# Designing a nanobody against a Cephaloticoccus protein

Our target was the water stress and hypersensitive response domain-containing protein from Cephaloticoccus, or possibly one domain of it.

The target sequence: MTLLRSLSLFSILALLGGLSFSGCQTRYKISGIAIAVTDLQPTAASTATGNHRRAVMTLRFFNDNIMPVAFAETKHKLYLEGNYVGLATNRQALGIPPAGNVEREVFVEIEKPQVLRQLAERGLSGPVNYRLVTTMRYRLGNETEHIPVQSRGQIDLTALLR

The starting nanobody, numbered sequentially and not by an antibody scheme: EVQLVESGGGVVQPGGSLRLSCAASGSYDGFSGMAWYRQAPGKQRELVALILFNGSTKSADSVKGRFTISRVNAKDTVYLQMNSLRPEDTALYYCYMATVYNREYLEYWGQGTLVTVSS

This is the structural model for those sequences.
């Protein structure tokens, strides 16, 4: 846990550092939010193929801010070994304690099942590289704001690819 | 529940300054941001400035360079420093806060504080 948390924060800090903004009246800071994919499992209702194939993705959100932080919604694009796999939308509001973390399960709608088939055919089920592109959305009255977060790591896909 | 109490409104000459304050009280599981909105007679409520949990700010074009939103991190208090005031800034100014409590996204509005800019 400590090692994974340290690596995730270090990687995200480097990525967020490259996203600095210089808008007129906009004063952006690094969000202080890191995200890790800790698990990716098939659902009980999953089928071999089909329009409703889904996976359960477990996410851990880390809040490096000194205050509790909240989001209205998150959207997550999942890439495995560089290839887009699918999208998860979490419409349940999320609060994260200061200097703390929370875990949430979200459903990934698998839009490119051929990516999973190709990984299984190649025998790539152990550590698999992922990239997660997250949009954190906030509603502030009539204004909608969003903050992007990119996350990278490795995950064991043995259960999902069986 | 969160309650928002605004203060600092009043009557001021064009070119003058005011500082609005909004104190939030109550409990929440997470904070998304705070904002100032305003509504002039016969007009729709419009954003003046917002501040997100991470300190990022955004202001309406009509007030850029004149109004500054800020927040005290140790307290749930937001300020709006209004400089170089113009008659068109006359409006009822509302504090707004977005939170999460019990997995629900909750939005709170103050009752408003009146700012009048007239000679």
């Amino acid at each position: 846990m400590t090692l994974l948390r340290s690596l995730s924060l270090f990687s995200i800090l480097a990525l967020l550092g490259g996203l600095s903004f210089s808008g007129c009246q906009t004063r952006y800071k690094i969000s202080g939010i890191a995200i890790a994919v800790t698990d990716l499992q098939p659902t009980a209702a999953s089928t071999a193929t089909g329009n409703h194939r889904r996976a359960v993705m477990t996410l851990r959100f880390f809040n490096d801010n000194i205050m509790p932080v909240a989001f209205a919604e998150t959207k997550h694009k999942l890439y495995l070994e560089g290839n887009y796999v699918g999208l998860a939308t979490n419409r349940q509001a999320l609060g994260i304690p200061p200097a703390g973390n929370v875990e949430r399960e979200v459903f990934v709608e698998i839009e490119k099942p051929q990516v999973l088939r190709q990984l299984a055919e190649r025998g790539l089920s152990g550590p698999v590289n992922y990239r997660l592109v997250t949009t954190m959305r906030y509603r502030l009255g009539n204004e909608t704001e969003h903050i992007p977060v990119q996350s990278r790591g490795q995950i064991d896909l043995t259960a999902l690819l069986r | 529940e969160v309650q928002l109490v605004e203060s600092g409104g009043g009557v001021v000459q064009p070119g003058g300054s005011l500082r609005l304050s909004c104190a939030a009280s109550g409990s929440y599981d997470g904070f998304s941001g705070m904002a100032w909105y305003r509504q002039a007679p016969g007009k729709q409520r419009e954003l003046v400035a917002l501040i997100l949990f991470n300190g990022s700010t955004k202001s309406a074009d009509s007030v850029k360079g004149r109004f500054t939103i800020s927040r005290v991190n140790a307290k749930d208090t937001v300020y709006l420093q209004m400089n170089s005031l113009r008659p068109e800034d006359t409006a009822l100014y509302y504090c707004y806060m977005a939170t999460v409590y019990n997995r629900e996204y909750l939005e709170y509005w103050g009752q408003g504080t009146l700012v009048t800019v007239s000679s």

Every structure and binding change you will meet here was predicted by computation, and none was observed experimentally.

## 1. L50E+S56R

The L50E+S56R variant looked like a better binder than the starting design in the prediction. Both mutations were in CDR2. L50 had rested against target L140, E143 and E145; the glutamate kept L140 but put a negative charge near E145. S56 had hydrogen-bonded to the backbone of target R27 and K29, while the arginine found no lasting partner.

So we lost contacts and added a likely repulsion, which hardly explains a gain. Still, this variant became our template, the design on which the next mutations were made.

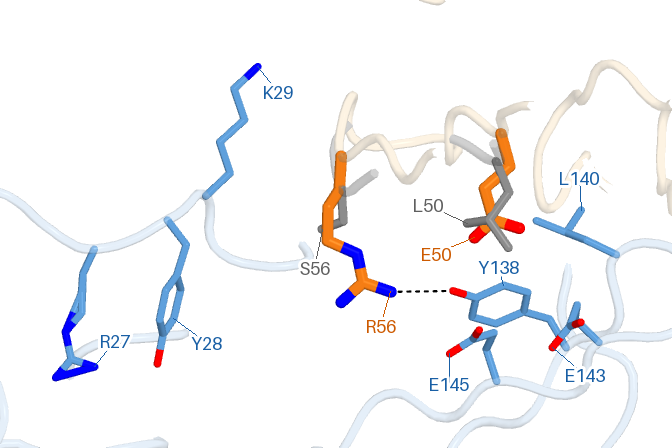
L50E+S56R near target R27, K29, L140, E143 and E145, with old side chains in gray, new ones in orange and target residues in blue. In every panel, a dashed line is a polar contact in that particular model; the discussion ignores those that don't recur across predictions.

## 2. E50D+V100A

When E50D+V100A was introduced, the predicted complex was much tighter. The shorter aspartate still touched target L140, but no longer pressed its charge toward E145. In CDR3, V100 had lain against target A70, A93, L94 and G95, and alanine met only A70.

Perhaps repulsion eased, or a smaller residue let the loop settle; the pair did not tell us which. We carried both mutations forward, along with R56, as the new template.

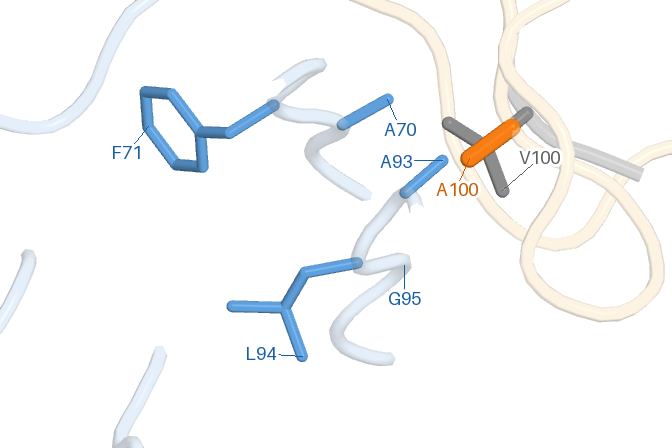
V100A beside target A70, F71, A93, L94 and G95.

## 3. T99V+A100V

In the T99V+A100V variant, computed recognition of the target was much poorer than the template's. CDR3 position 99 only grazed target A70, whether threonine or valine. Restoring V100 brought back the contacts with target A93, L94 and G95, but binder Y105 lost its hold on A93. The branched valine may have crowded that surface. We kept the template.

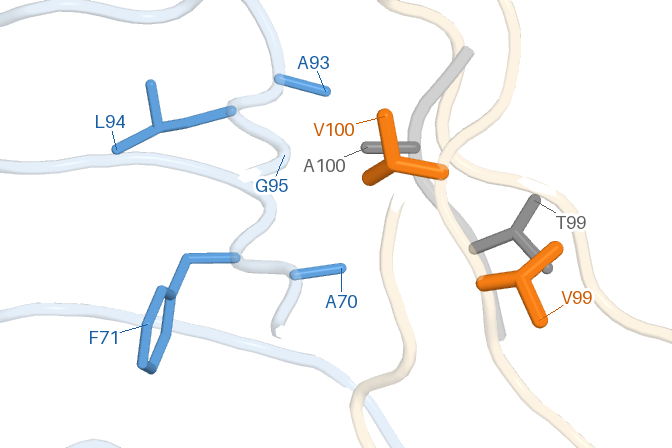
T99V+A100V beside target A70, F71, A93, L94 and G95.

## 4. A100V+N102S

As for A100V+N102S, it was predicted to bind far more loosely than the template. Valine again spread onto target A93, L94 and G95, while CDR3 position 102 had no stable contact before or after.

Notice that valine had now accompanied large losses with two different partners. That suggested a preference for alanine, although neither variant tested it alone. The template stayed.

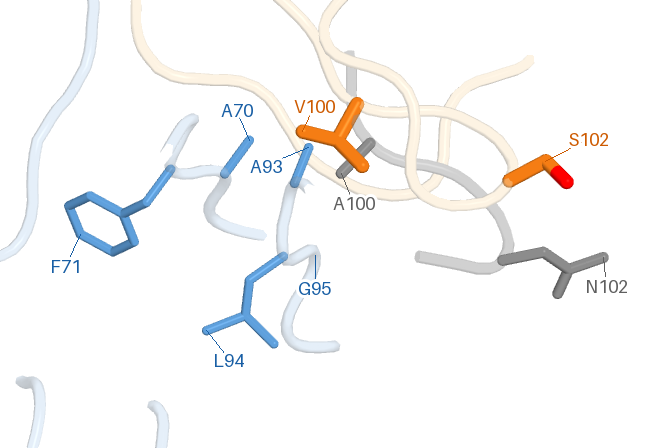
A100V+N102S with target A70, F71, A93, L94 and G95.

## 5. S32G+Y105S

The S32G+Y105S variant was expected to lose a great deal of affinity. In CDR1, S32 had hydrogen-bonded to the backbone of target A70 and leaned on Y138; glycine merely brushed them. In CDR3, Y105 had covered target F71, A72, A93 and R139 and bonded to the R139 backbone. Serine has a hydroxyl too, but without the ring it scarcely reached A72 and A93. Either loss could have mattered, and we kept neither mutation.

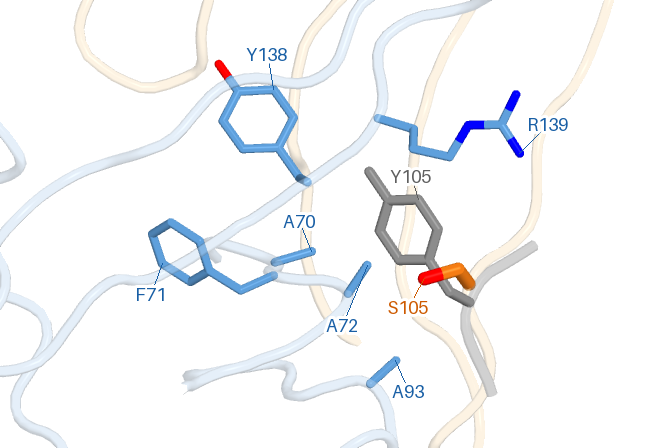
Y105S beside target A70, F71, A72, A93, Y138 and R139.

## 6. G30S+F31L

The G30S+F31L variant looked like a far worse binder than the template in the model. In CDR1, G30 had only skimmed the target, whereas serine lay against P68, V69 and A70 and bonded to the V69 backbone. L31 kept the main-chain hydrogen bonds to target P68 and A70 but lost the phenylalanine's contact with M67.

Aromatic rings pair well with methionine, and glycine allows unusual backbone turns, so either original may have been useful. The template stood.

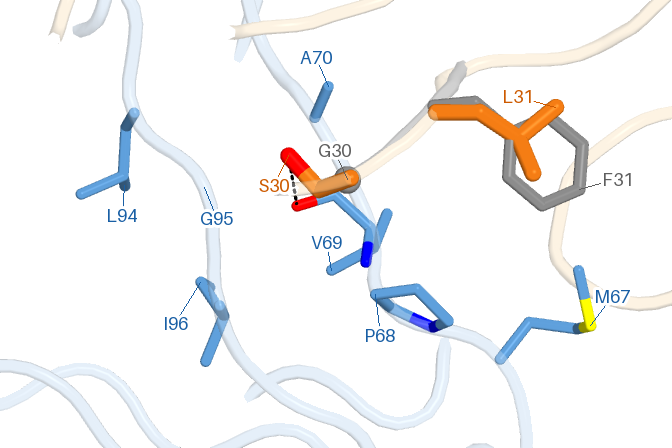
G30S+F31L near target M67, P68, V69, A70 and G95.

## 7. S32N+G33A

With S32N+G33A introduced, the modelled complex was much weaker than the template's. Yet N32 kept the serine's bond to the target A70 backbone and its contact with Y138, and neighboring A33 grazed target L140 just as glycine had. The contacts offered no explanation. Extra bulk might have strained CDR1, but that was only a guess. Both mutations were dropped.

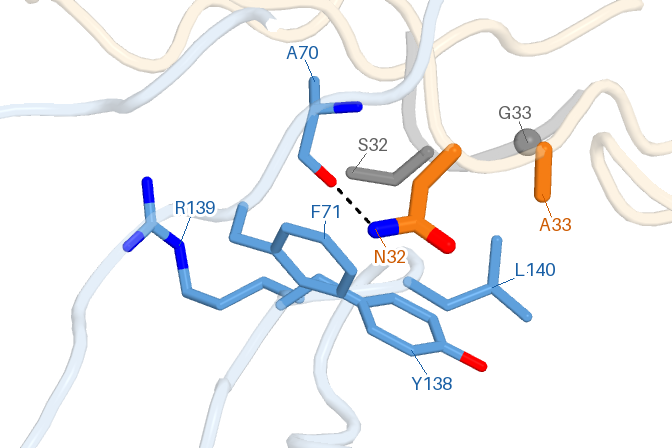
S32N+G33A beside target A70, Y138 and L140.

## 8. F31L+F53E

In the F31L+F53E variant, predicted recognition was far poorer than the template's. In CDR2, F53 had nestled against target N65, V69, F71 and I147, a mostly hydrophobic patch ill suited to a charge. The glutamate lay against M67 and P68 instead, and the whole binder shifted. L31 lost target M67 and the main-chain bond to P68, and binder Y37 lost its bond to the L140 backbone.

Since F31L had not moved the binder in variant 6, F53E was the likelier cause of the shift. We stayed with the template.

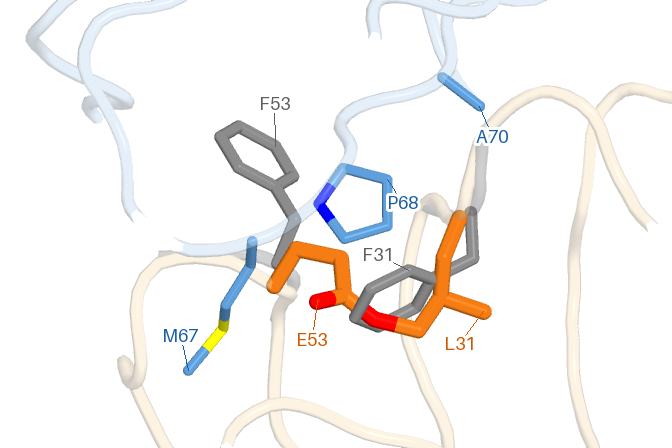
F31L+F53E near target M67, P68 and A70, with the old binder laid onto the new pose.

## 9. D29I+E107Q

Turning to D29I+E107Q, the prediction was much looser binding than the template's. D29, in CDR1, had been only lightly in touch with target P68, G95 and I96, but E107, in CDR3, had formed a salt bridge with target R139. Glutamine keeps that shape without the charge, a plausible cost. However, the variant could not be placed reliably on the target, so we had no new contacts to inspect. It was set aside.

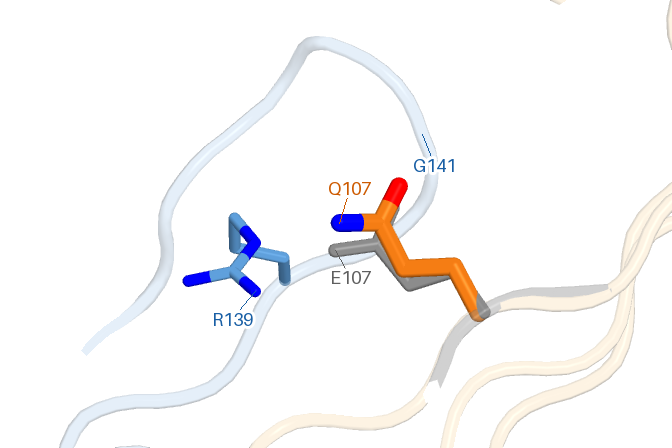
E107Q near target R139 and G141, with the variant laid onto the template's pose.

## 10. D29S+Y96D

The D29S+Y96D variant was predicted to lose affinity relative to the template. Position 29 stayed at the fringe of the interface. At the base of CDR3, Y96 had lain against target L140 and G141 and hydrogen-bonded to the backbone of R139 and G141. Aspartate retained only the G141 bond, presumably being too short and polar to cover the leucine. New contacts elsewhere, including binder A35 against L140, did not compensate, and the template remained.

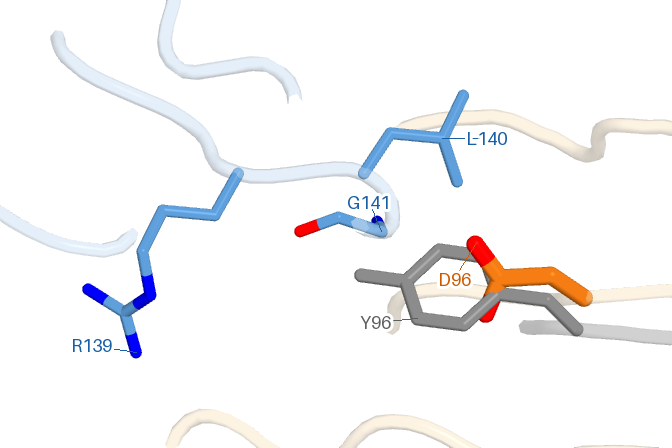
Y96D beside target R139, L140 and G141.

## 11. L52I+Y105Q

The L52I+Y105Q variant looked like a worse binder than the template, as computed. In CDR2, L52 had touched both target Y138 and L140; isoleucine, which branches closer to the backbone, kept only Y138. Q105 retained A72 but gave up target F71, A93 and R139, including the backbone bond. Each mutation thinned the packing, which probably accounted for the loss. Neither went forward.

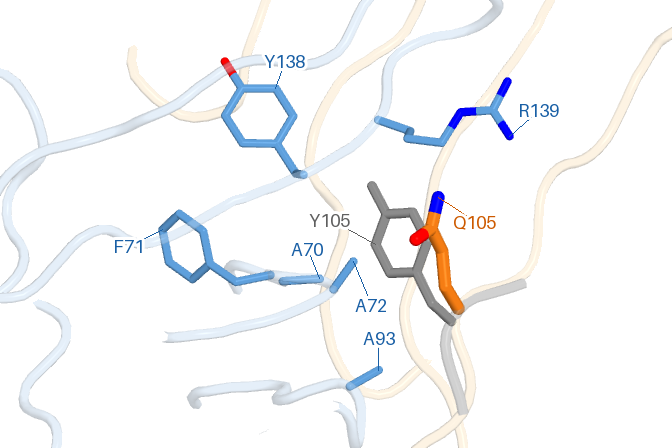
Y105Q beside target A70, F71, A72, A93, Y138 and R139.

## 12. Y96L+E107W

When Y96L+E107W was introduced, the complex was predicted to be far weaker than the template's. No trustworthy pose emerged, so we could reason only from what was removed. Leucine lacked the hydroxyl Y96 had offered the target backbone at R139 and G141, and tryptophan could not replace the salt bridge to R139. Both changes thus took polar partners from the same stretch of target. We kept the template.

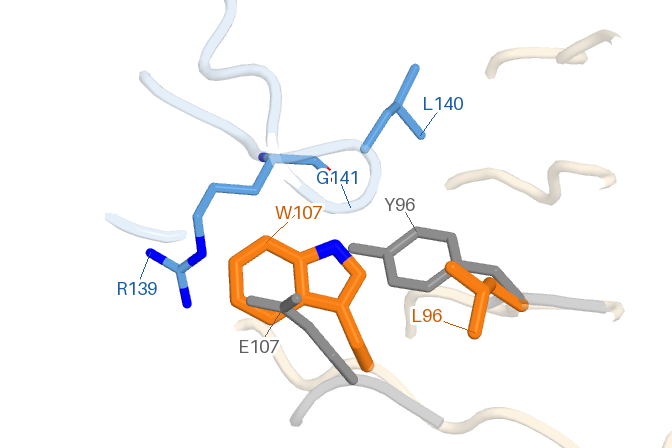
Y96L+E107W near target R139, L140 and G141, with the variant laid onto the template's pose.

## 13. G30M+Y96L

In the G30M+Y96L variant, modelled recognition fell far below the template's. Methionine reached across target P68, A70, G95, I96 and P97, where glycine had made little contact, but binder F31 lost its main-chain bond to P68. L96 still touched target L140, without the tyrosine's hydrogen bonds.

As in variant 6, filling position 30 added contact in a design that fared worse, though again a second mutation could have been responsible. The template was unchanged.

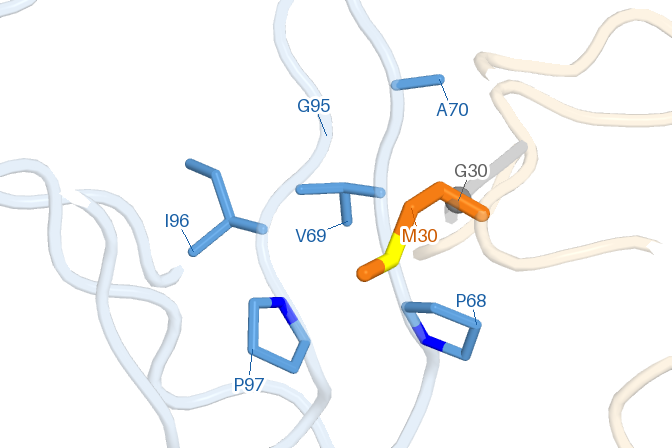
G30M beside target P68, V69, A70, G95, I96 and P97.

## 14. S32G+Y105R

For S32G+Y105R, we had a prediction of much looser binding than the template's. The model could not settle on a pose. Glycine again removed the hydroxyl that had bonded to target A70, and arginine replaced the ring over target F71, A72 and A93. Its positive charge might also have been unwelcome near target R139. Both mutations were left behind.

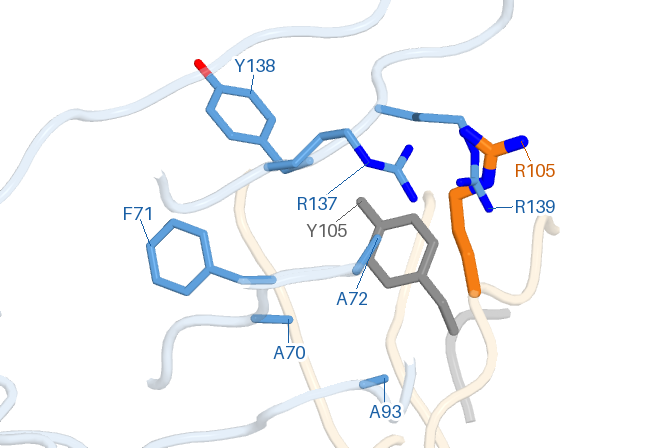
Y105R near target F71, A72, A93, R137 and R139, with the variant laid onto the template's pose.

## 15. D29S+R103D

The D29S+R103D variant was expected to lose much of the template's affinity. S29 remained peripheral. In CDR3, R103 had lain against target Q92 and R104 and hydrogen-bonded to Q92, despite sharing R104's charge. Aspartate turned that apparent repulsion into a salt bridge and kept the main-chain bond to target A93, but lost Q92 and the packing.

Perhaps the long arginine's fit mattered more than its charge, though D29S could also have contributed. We retained the template.

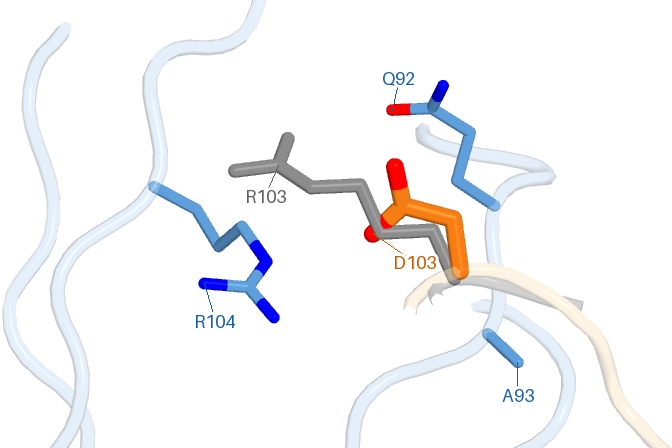
R103D beside target Q92, A93 and R104.

## What this target wants from a binder

The best design was variant 2, carrying L50D+S56R+V100A relative to the start and predicted to bind far better, with a confidently modelled interface.

Its sequence: EVQLVESGGGVVQPGGSLRLSCAASGSYDGFSGMAWYRQAPGKQRELVADILFNGRTKSADSVKGRFTISRVNAKDTVYLQMNSLRPEDTALYYCYMATAYNREYLEYWGQGTLVTVSS

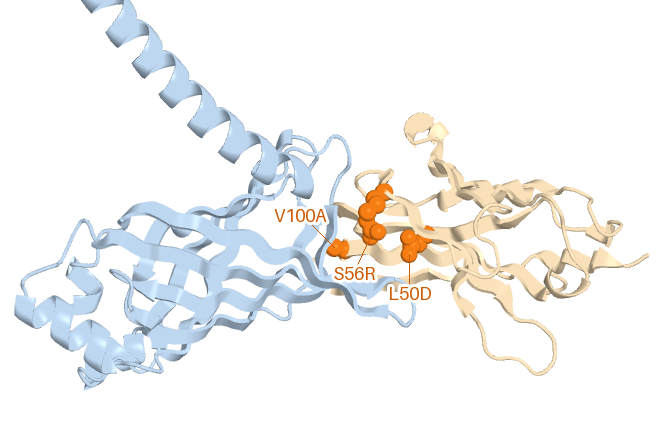
The final complex, with the target in pale blue, the binder in pale orange and side chains that differ from the start as orange spheres.

Remember that mutations always came in pairs, so individual preferences were inferences. The predictions favored aromatic binder residues at the main contacts: F53 on the patch around target V69, F71 and I147, Y105 across F71, A72, A93 and R139, Y96 against L140 and G141, and F31 on M67. Binder L52 added hydrophobic packing on Y138 and L140.

Around these, they favored hydrogen bonds to the target backbone, from the F31 main chain, S32, Y37 and the tyrosines at 96 and 105. Binder E107 and K58 supplied opposite charges for target R139 and E143, while the long R103 reached Q92. Small residues seemed preferable at binder positions 30, 33 and 100, as did a short aspartate at 50, clear of target E145.

The predictions argued against replacing those aromatic rings, removing the charge at 107, or enlarging the small residues simply to touch more surface. On this target, neither extra contacts nor a new salt bridge guaranteed better predicted binding.